# Interface edits in a minibinder against a Listeriaceae FeS cluster biogenesis protein

The target is the FeS cluster biogenesis domain-containing protein from Listeriaceae.

Target sequence: MNLTFTPAAIRRIELLRGYLPGRLHLDYSTEGCVCENSGIFRLRLVTEPTSEDIEFTSNLGPILIKKWTAVFLEEALTIDFNPKTTALILKSTGQYYNQNLLFADTAGNFIYPNIT

Starting minibinder sequence: MSEFEVYKKVMAVVRSNLSEEEKVARLREVRREIRDDPFLQRALERFLKRAAKIYSPRYLRIYERVMQ

Modelled complex:
Amino acid sequence: MNLTFTPAAIRRIELLRGYLPGRLHLDYSTEGCVCENSGIFRLRLVTEPTSEDIEFTSNLGPILIKKWTAVFLEEALTIDFNPKTTALILKSTGQYYNQNLLFADTAGNFIYPNIT
Amino acid sequence: MSEFEVYKKVMAVVRSNLSEEEKVARLREVRREIRDDPFLQRALERFLKRAAKIYSPRYLRIYERVMQ
Repeated sequence: MNLTFTPAAIRRIELLRGYLPGRLHLDYSTEGCVCENSGIFRLRLVTEPTSEDIEFTSNLGPILIKKWTAVFLEEALTIDFNPKTTALILKSTGQYYNQNLLFADTAGNFIYPNIT
Repeated sequence: MSEFEVYKKVMAVVRSNLSEEEKVARLREVRREIRDDPFLQRALERFLKRAAKIYSPRYLRIYERVMQ
């Protein structure tokens, strides 16, 4: 199982996280999502893995995911960035998993660009 | 039926304490529900092959039995 971040996605992630601590986790969450029949994938910073987490390879180092969530995902994934929508995208060759992949801090709050 | 609904049904089986025979029977029901959707049939295959890697190699054998 392998996750590739495009250069544009890397720049966006670094912009959003800044100096925020934590490890990257590809998370499936129903929090803040309105649909009962689906959760939503998000990128999240976590402080420590749990016993239900596994690591998978990426070009940003090991990424955490829960075992049961990993069953849903294909073997090779890409996180890309769409500059027109300013959205991160989680996709595979065959499908889009989330075209507005949000990024959350360790408290679970979504991280947005600074706006003055 | 959506791909995520197929996933939920598969994971309900994978996370259960059911016997292999009961797991095969439940997953054959899922296959029957999606029999007219080649995309969902490929999704079912993918989920079971992934479960074989993540949970137990037995899910590859279970998949083969489901397809019989």

All structures and binding outcomes here come from computed predictions of the interface, and none has been tested by experiment.

## Helices 1 and 3 against the target helix

Step 1 makes the edit Y7→N in binder helix 1 and is expected to reduce affinity relative to the starting design, which remains the template (the best design so far). Y7 lies against target W68, V71 and F72 and hydrogen bonds to the W68 backbone. With asparagine, the binder cannot be placed reliably, probably because a short amide cannot cover this nonpolar patch.

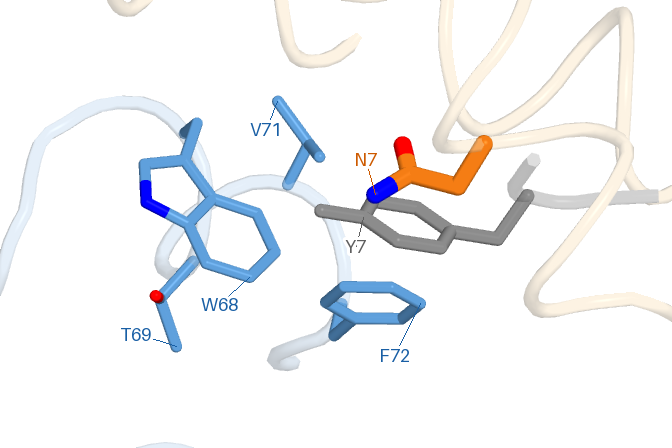
Y7→N beside target W68, T69, V71 and F72, with the old side chain in gray, the new one in orange and target residues in blue. Here and below, any dashes link polar atoms that lie close in one sampled model; the discussion ignores those that don't recur across predictions.

In step 2, E3→I leaves predicted affinity about the same and is not kept. Glutamate and isoleucine both rest against target F72 from the start of helix 1, and binder R46 gains a hydrogen bond to the F72 backbone. Neither that bond nor the more hydrophobic side chain brings an evident benefit.

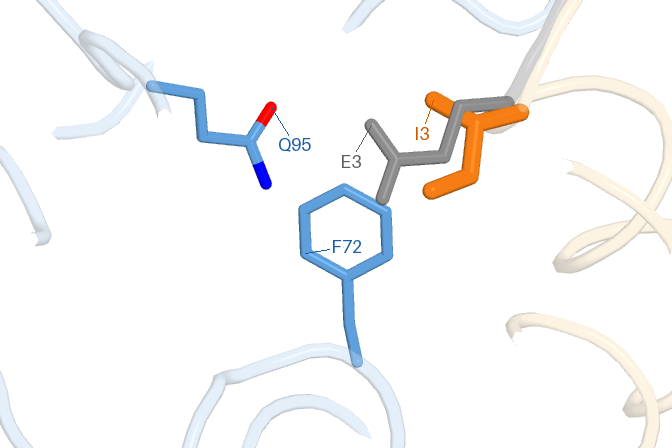
E3→I near target F72 and Q95.

Step 3 combines F4→Y + R50→F + I54→H, is expected to reduce affinity, and is discarded. In the template, F4 meets target Y28 and F72, and binder I54, in helix 3, meets target K67, A70 and V71. R50 touches target M1 and V71, bonds to the A70 and L73 backbone, and forms a salt bridge with E75. The variant has no dependable binding geometry. Lost hydrogen bonding at 50 or added polarity at 54 could be responsible, but the edits cannot be separated.

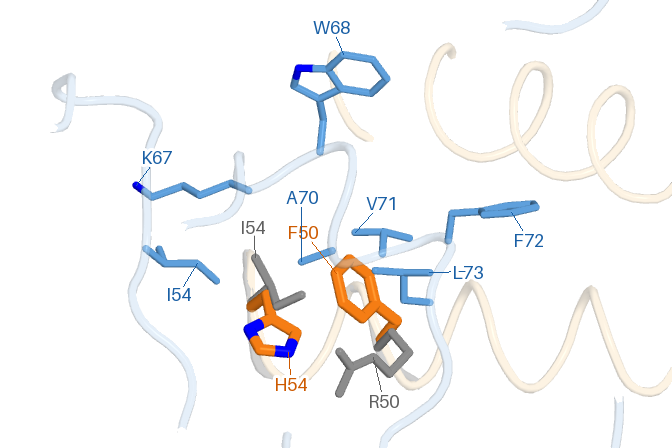
R50→F + I54→H overlaid on the template's pose, with target I54, K67, W68 and A70 to L73.

I54→E, in step 4, is expected to reduce affinity, so the template stands. The binder's isoleucine fits against target K67, A70 and V71, whereas the glutamate variant finds no convincing placement. Despite the nearby lysine, this site seems to offer mainly hydrocarbon surface, where burying a carboxylate would be costly.

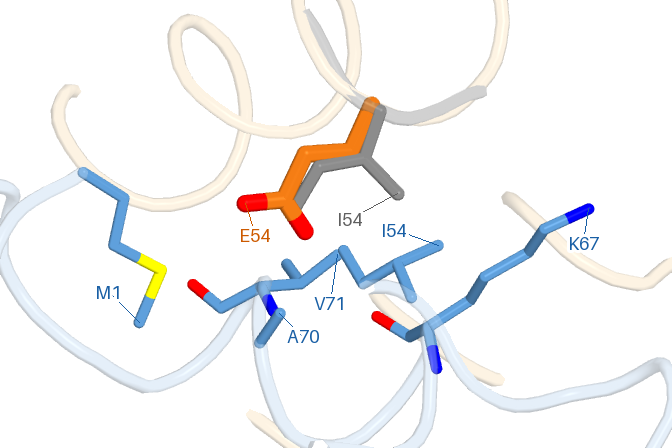
I54→E overlaid on the template's pose, with target M1, I54, K67, A70 and V71.

Step 5 introduces K8→R in helix 1, with no appreciable change in expected affinity, and is not carried forward. The lysine only grazes target N37, and the arginine makes no persistent contact. Exchanging positive side chains at the rim appears to matter little.

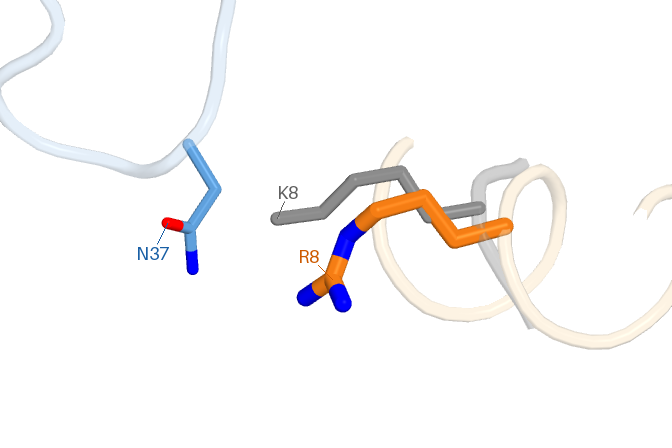
K8→R near target N37.

The edits of step 6, K8→R + R46→M + A51→L, are expected to reduce affinity and are dropped. In the template, K8 skims target N37, while in helix 3 R46 leans on target E74 and A51 just reaches V71. The variant's placement is uncertain. Since K8→R alone is neutral, suspicion falls on helix 3: methionine removes a positive charge beside E74, and leucine may crowd V71.

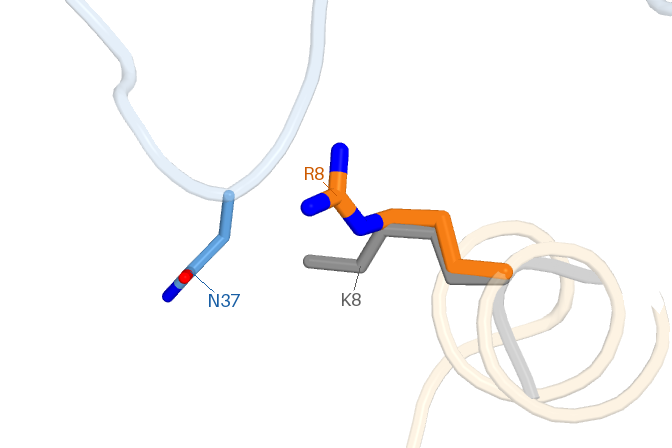
The K8→R edit of step 6 overlaid on the template's pose, near target N37.

With F4→W in step 7, predicted affinity is essentially unchanged, and the template keeps F4. Tryptophan meets target Y28 and F72 just as phenylalanine does, suggesting that the smaller ring is sufficient. Elsewhere, binder Y55 loses its hydrogen bond to the target W68 backbone without a net penalty.

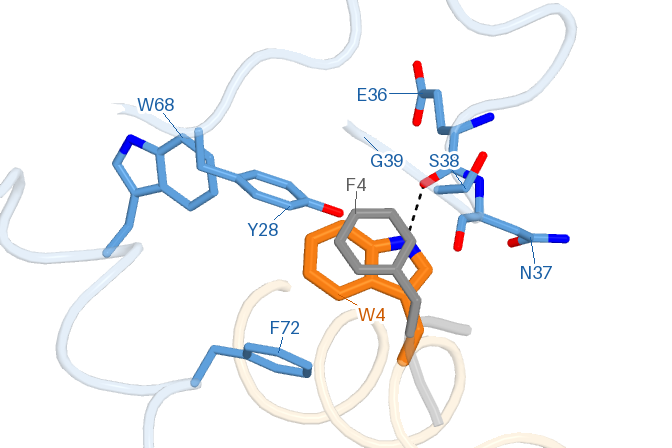
F4→W among target Y28, E36 to G39, W68 and F72.

Step 8, I54→Q, is expected to reduce affinity and is set aside. The isoleucine's contacts with target K67, A70 and V71 give way to a poorly defined complex. Glutamine is uncharged yet shares the fate of glutamate, which points to the loss of a branched hydrophobic side chain more than to charge.

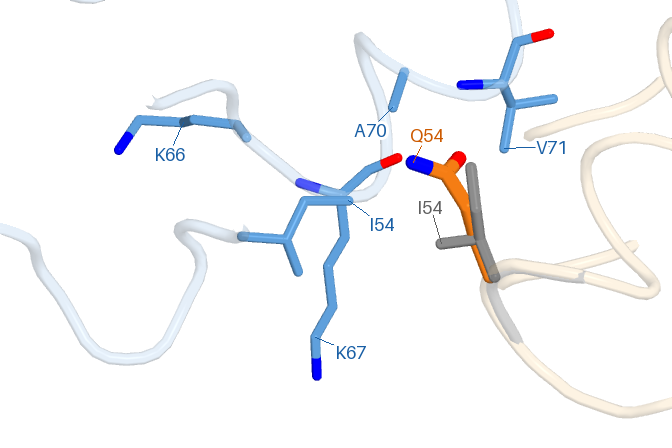
I54→Q overlaid on the template's pose, with target I54, K66, K67, A70 and V71.

In step 9, the helix 1 edits E3→A + Y7→L + K8→Q are expected to reduce affinity and are not retained. The template has E3 on target F72, Y7 across W68, V71 and F72, and K8 brushing N37, but no reliable arrangement emerges for the variant. Leucine lacks both the ring and the hydrogen bond donor of tyrosine. That explanation agrees with step 1, although the other edits may contribute.

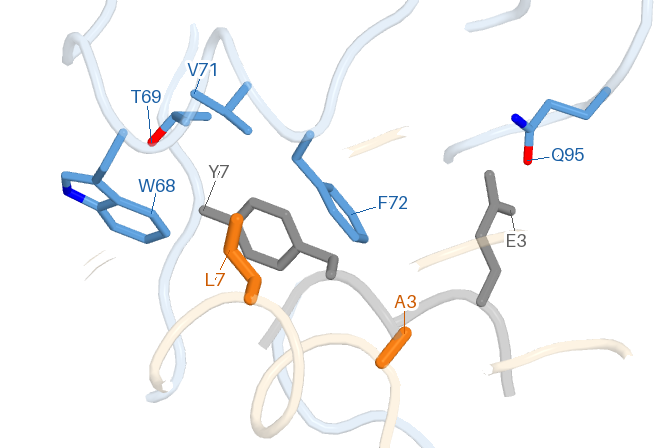
E3→A + Y7→L with target W68, T69, V71, F72 and Q95.

E3→L, in step 10, is expected to leave affinity much as it is, and E3 stays. Leucine contacts target F72, as glutamate and isoleucine do. The methylene groups of glutamate apparently supply all the packing this position needs.

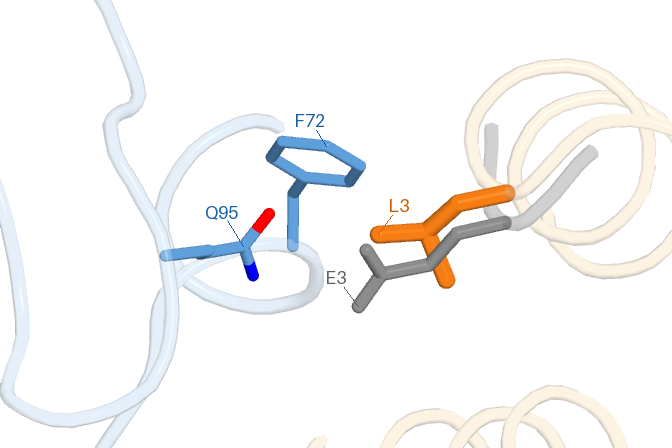
E3→L near target F72 and Q95.

## The aromatic patch and the adjoining backbone

Step 11 makes the edit Y7→W, which is expected to enhance affinity and enters the template. Tryptophan preserves the contacts with target W68 and F72 and the hydrogen bond to the W68 backbone, while exchanging V71 for Y28. The broader indole plausibly spans the target's aromatic residues better, with its NH replacing the hydroxyl as donor. Binder R46 also bonds to the F72 backbone, but the same bond accompanies a neutral result in step 2.

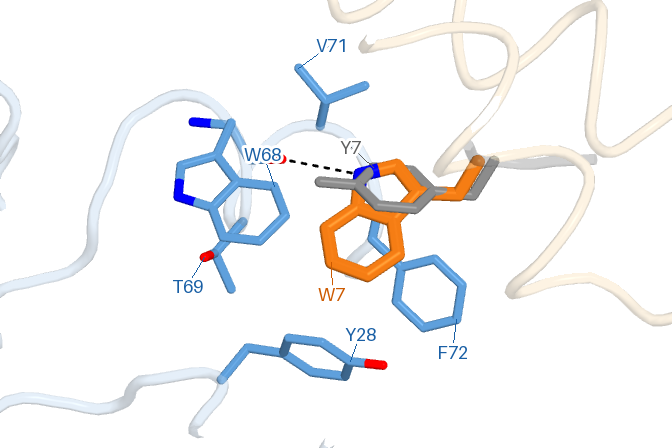
Y7→W among target Y28, W68, T69, V71 and F72.

Step 12 makes the edit Y55→W in helix 3, which is expected to reduce affinity and stays out of the template. Y55 lies along target K67, W68 and V71 and hydrogen bonds to the W68 backbone. Tryptophan still touches K67 and W68 but loses V71 and the bond, and new packing between binder R50 and target E75 does not compensate. Because step 7 loses that bond harmlessly, a poorer fit of the ring is probably part of the cost.

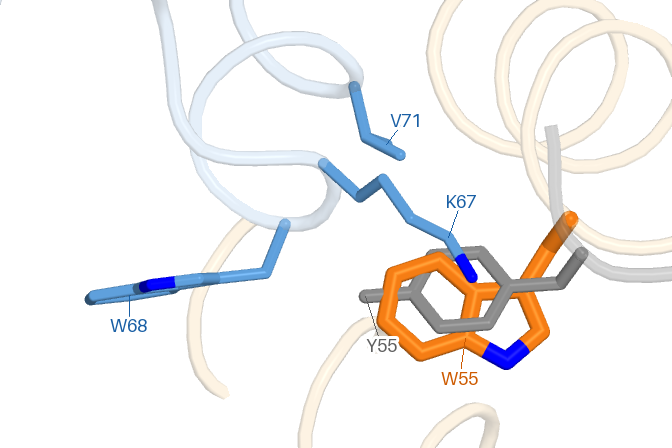
Y55→W beside target K67, W68 and V71.

In step 13, R50→N is expected to enhance affinity greatly, and the variant becomes the template. Arginine bonds to the backbone of target A70 and L73 and pairs with E75. Asparagine gives up the salt bridge, stays against V71, and bonds to the V71 and L73 backbone. In helix 1, binder K8 now reaches target E36 and binder R15 reaches W68. A compact amide may satisfy the exposed backbone with less loss of flexibility and let the binder settle closer.

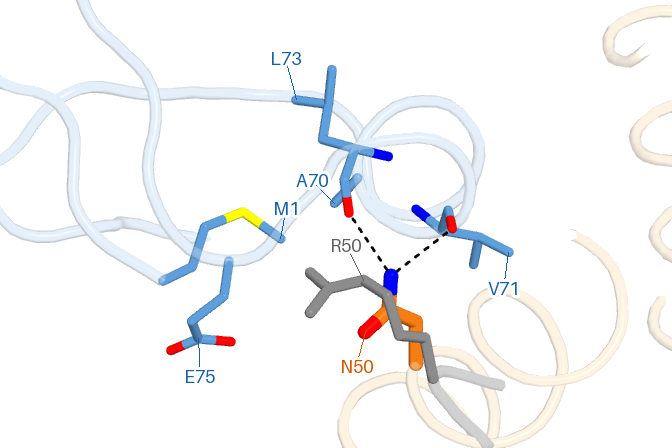
R50→N with target M1, A70, V71, L73 and E75.

## Packing around target W68, V71 and F72

Together, K8→M + F47→M + L48→I in step 14 are expected to enhance affinity, and all are carried forward. Position 8 moves from target E36 to W68, whose ring suits a nonpolar methionine. In helix 3, M47 keeps the phenylalanine's contacts with target V71 and F72, and position 48 has no lasting target contact before or after. Binder W7 adds target T69 and N50 adds a bond to the A70 backbone, while binder F4 leaves F72 and R15 leaves W68. The gain may reflect this general repacking and cannot be assigned to one edit.

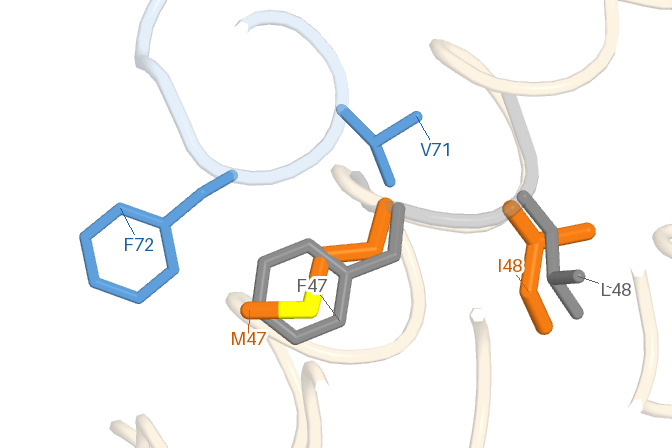
F47→M + L48→I with target V71 and F72.

Step 15, M11→I in helix 1, is expected to reduce affinity sharply, so M11 stays. Isoleucine retains the contacts with target W68 and V71 and adds F72, while binder W7 gains target F41 and M8 gains F72. However, W7 loses its bond to the W68 backbone, and binder E3 loses both F72 and a hydrogen bond to target Q95. A rigid, β-branched side chain may shift helix 1 where flexible methionine lets it seat, and the new contacts do not make up the loss.

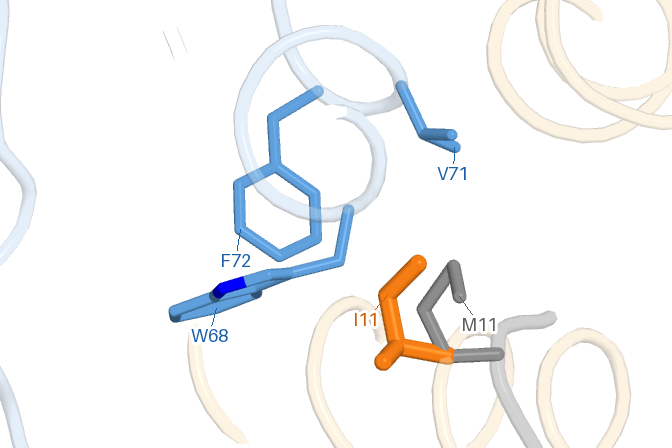
M11→I beside target W68, V71 and F72.

The reversion W7→Y, in step 16, is expected to reduce affinity, and the template keeps tryptophan. Tyrosine holds target W68, F72 and the backbone bond, but trades Y28 and T69 for V71. Binder M8 also parts from W68, and binder I54 from target I54. The result mirrors step 11 and supports the idea that the indole's reach matters in either background.

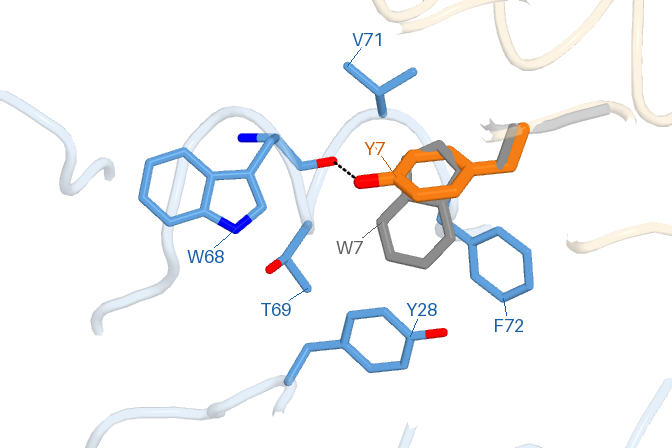
W7→Y among target Y28, W68, T69, V71 and F72.

Step 17 applies W7→V + M11→V + N50→Y, is expected to reduce affinity severely, and is rejected. No credible bound arrangement remains. Valine cannot reproduce the span of W7 over target Y28, W68, T69 and F72, and at 11 it again puts a β-branched residue beside W68 and V71. Tyrosine is probably too bulky to copy the bonds of N50 to the target's A70, V71 and L73 backbone. The share of each edit is unknown.

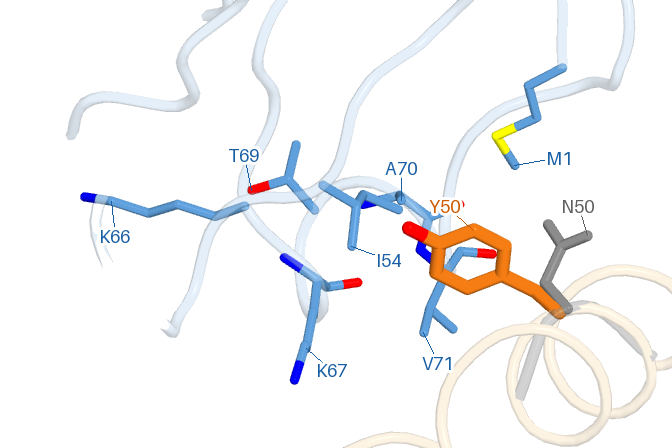
N50→Y overlaid on the template's pose, with target M1, I54, K66, K67 and T69 to V71.

## The interface as a whole

The best design overall is the template from step 14, carrying Y7→W + K8→M + F47→M + L48→I + R50→N. Its interface is modelled with confidence, and its predicted affinity is far above that of the starting design.

Final minibinder sequence: MSEFEVWMKVMAVVRSNLSEEEKVARLREVRREIRDDPFLQRALERMIKNAAKIYSPRYLRIYERVMQ

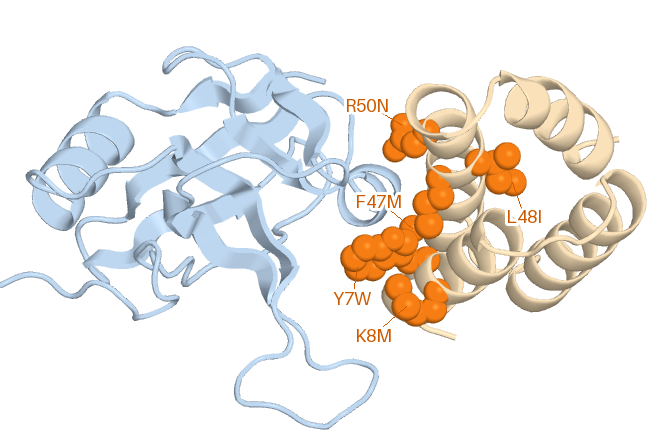
The whole final complex, with the target in pale blue, the binder in pale orange and side chains that differ from the start as orange spheres.

The predictions favor a binder that covers the nonpolar face formed by target W68, V71 and F72 while hydrogen bonding to the backbone in and just beyond that helix. In binder helix 1, this means tryptophan at 7, bonded to the W68 backbone and reaching target Y28, and flexible methionine at 11. In helix 3, it means a short amide at 50, hydrophobic isoleucine at 54 and tyrosine at 55. Methionines at 8 and 47 and isoleucine at 48 are supported only as a set. Binder R46 and K53 sit beside target E74 and E75, but neither is tested alone.

The edge is more tolerant, accepting glutamate, isoleucine or leucine at binder position 3 and phenylalanine or tryptophan at 4. The predictions argue against small or nonaromatic residues at 7, β-branching at 11, polar residues at 54 and tryptophan at 55. Aromatic residues at 50 also look unfavorable, although they appear only alongside other edits.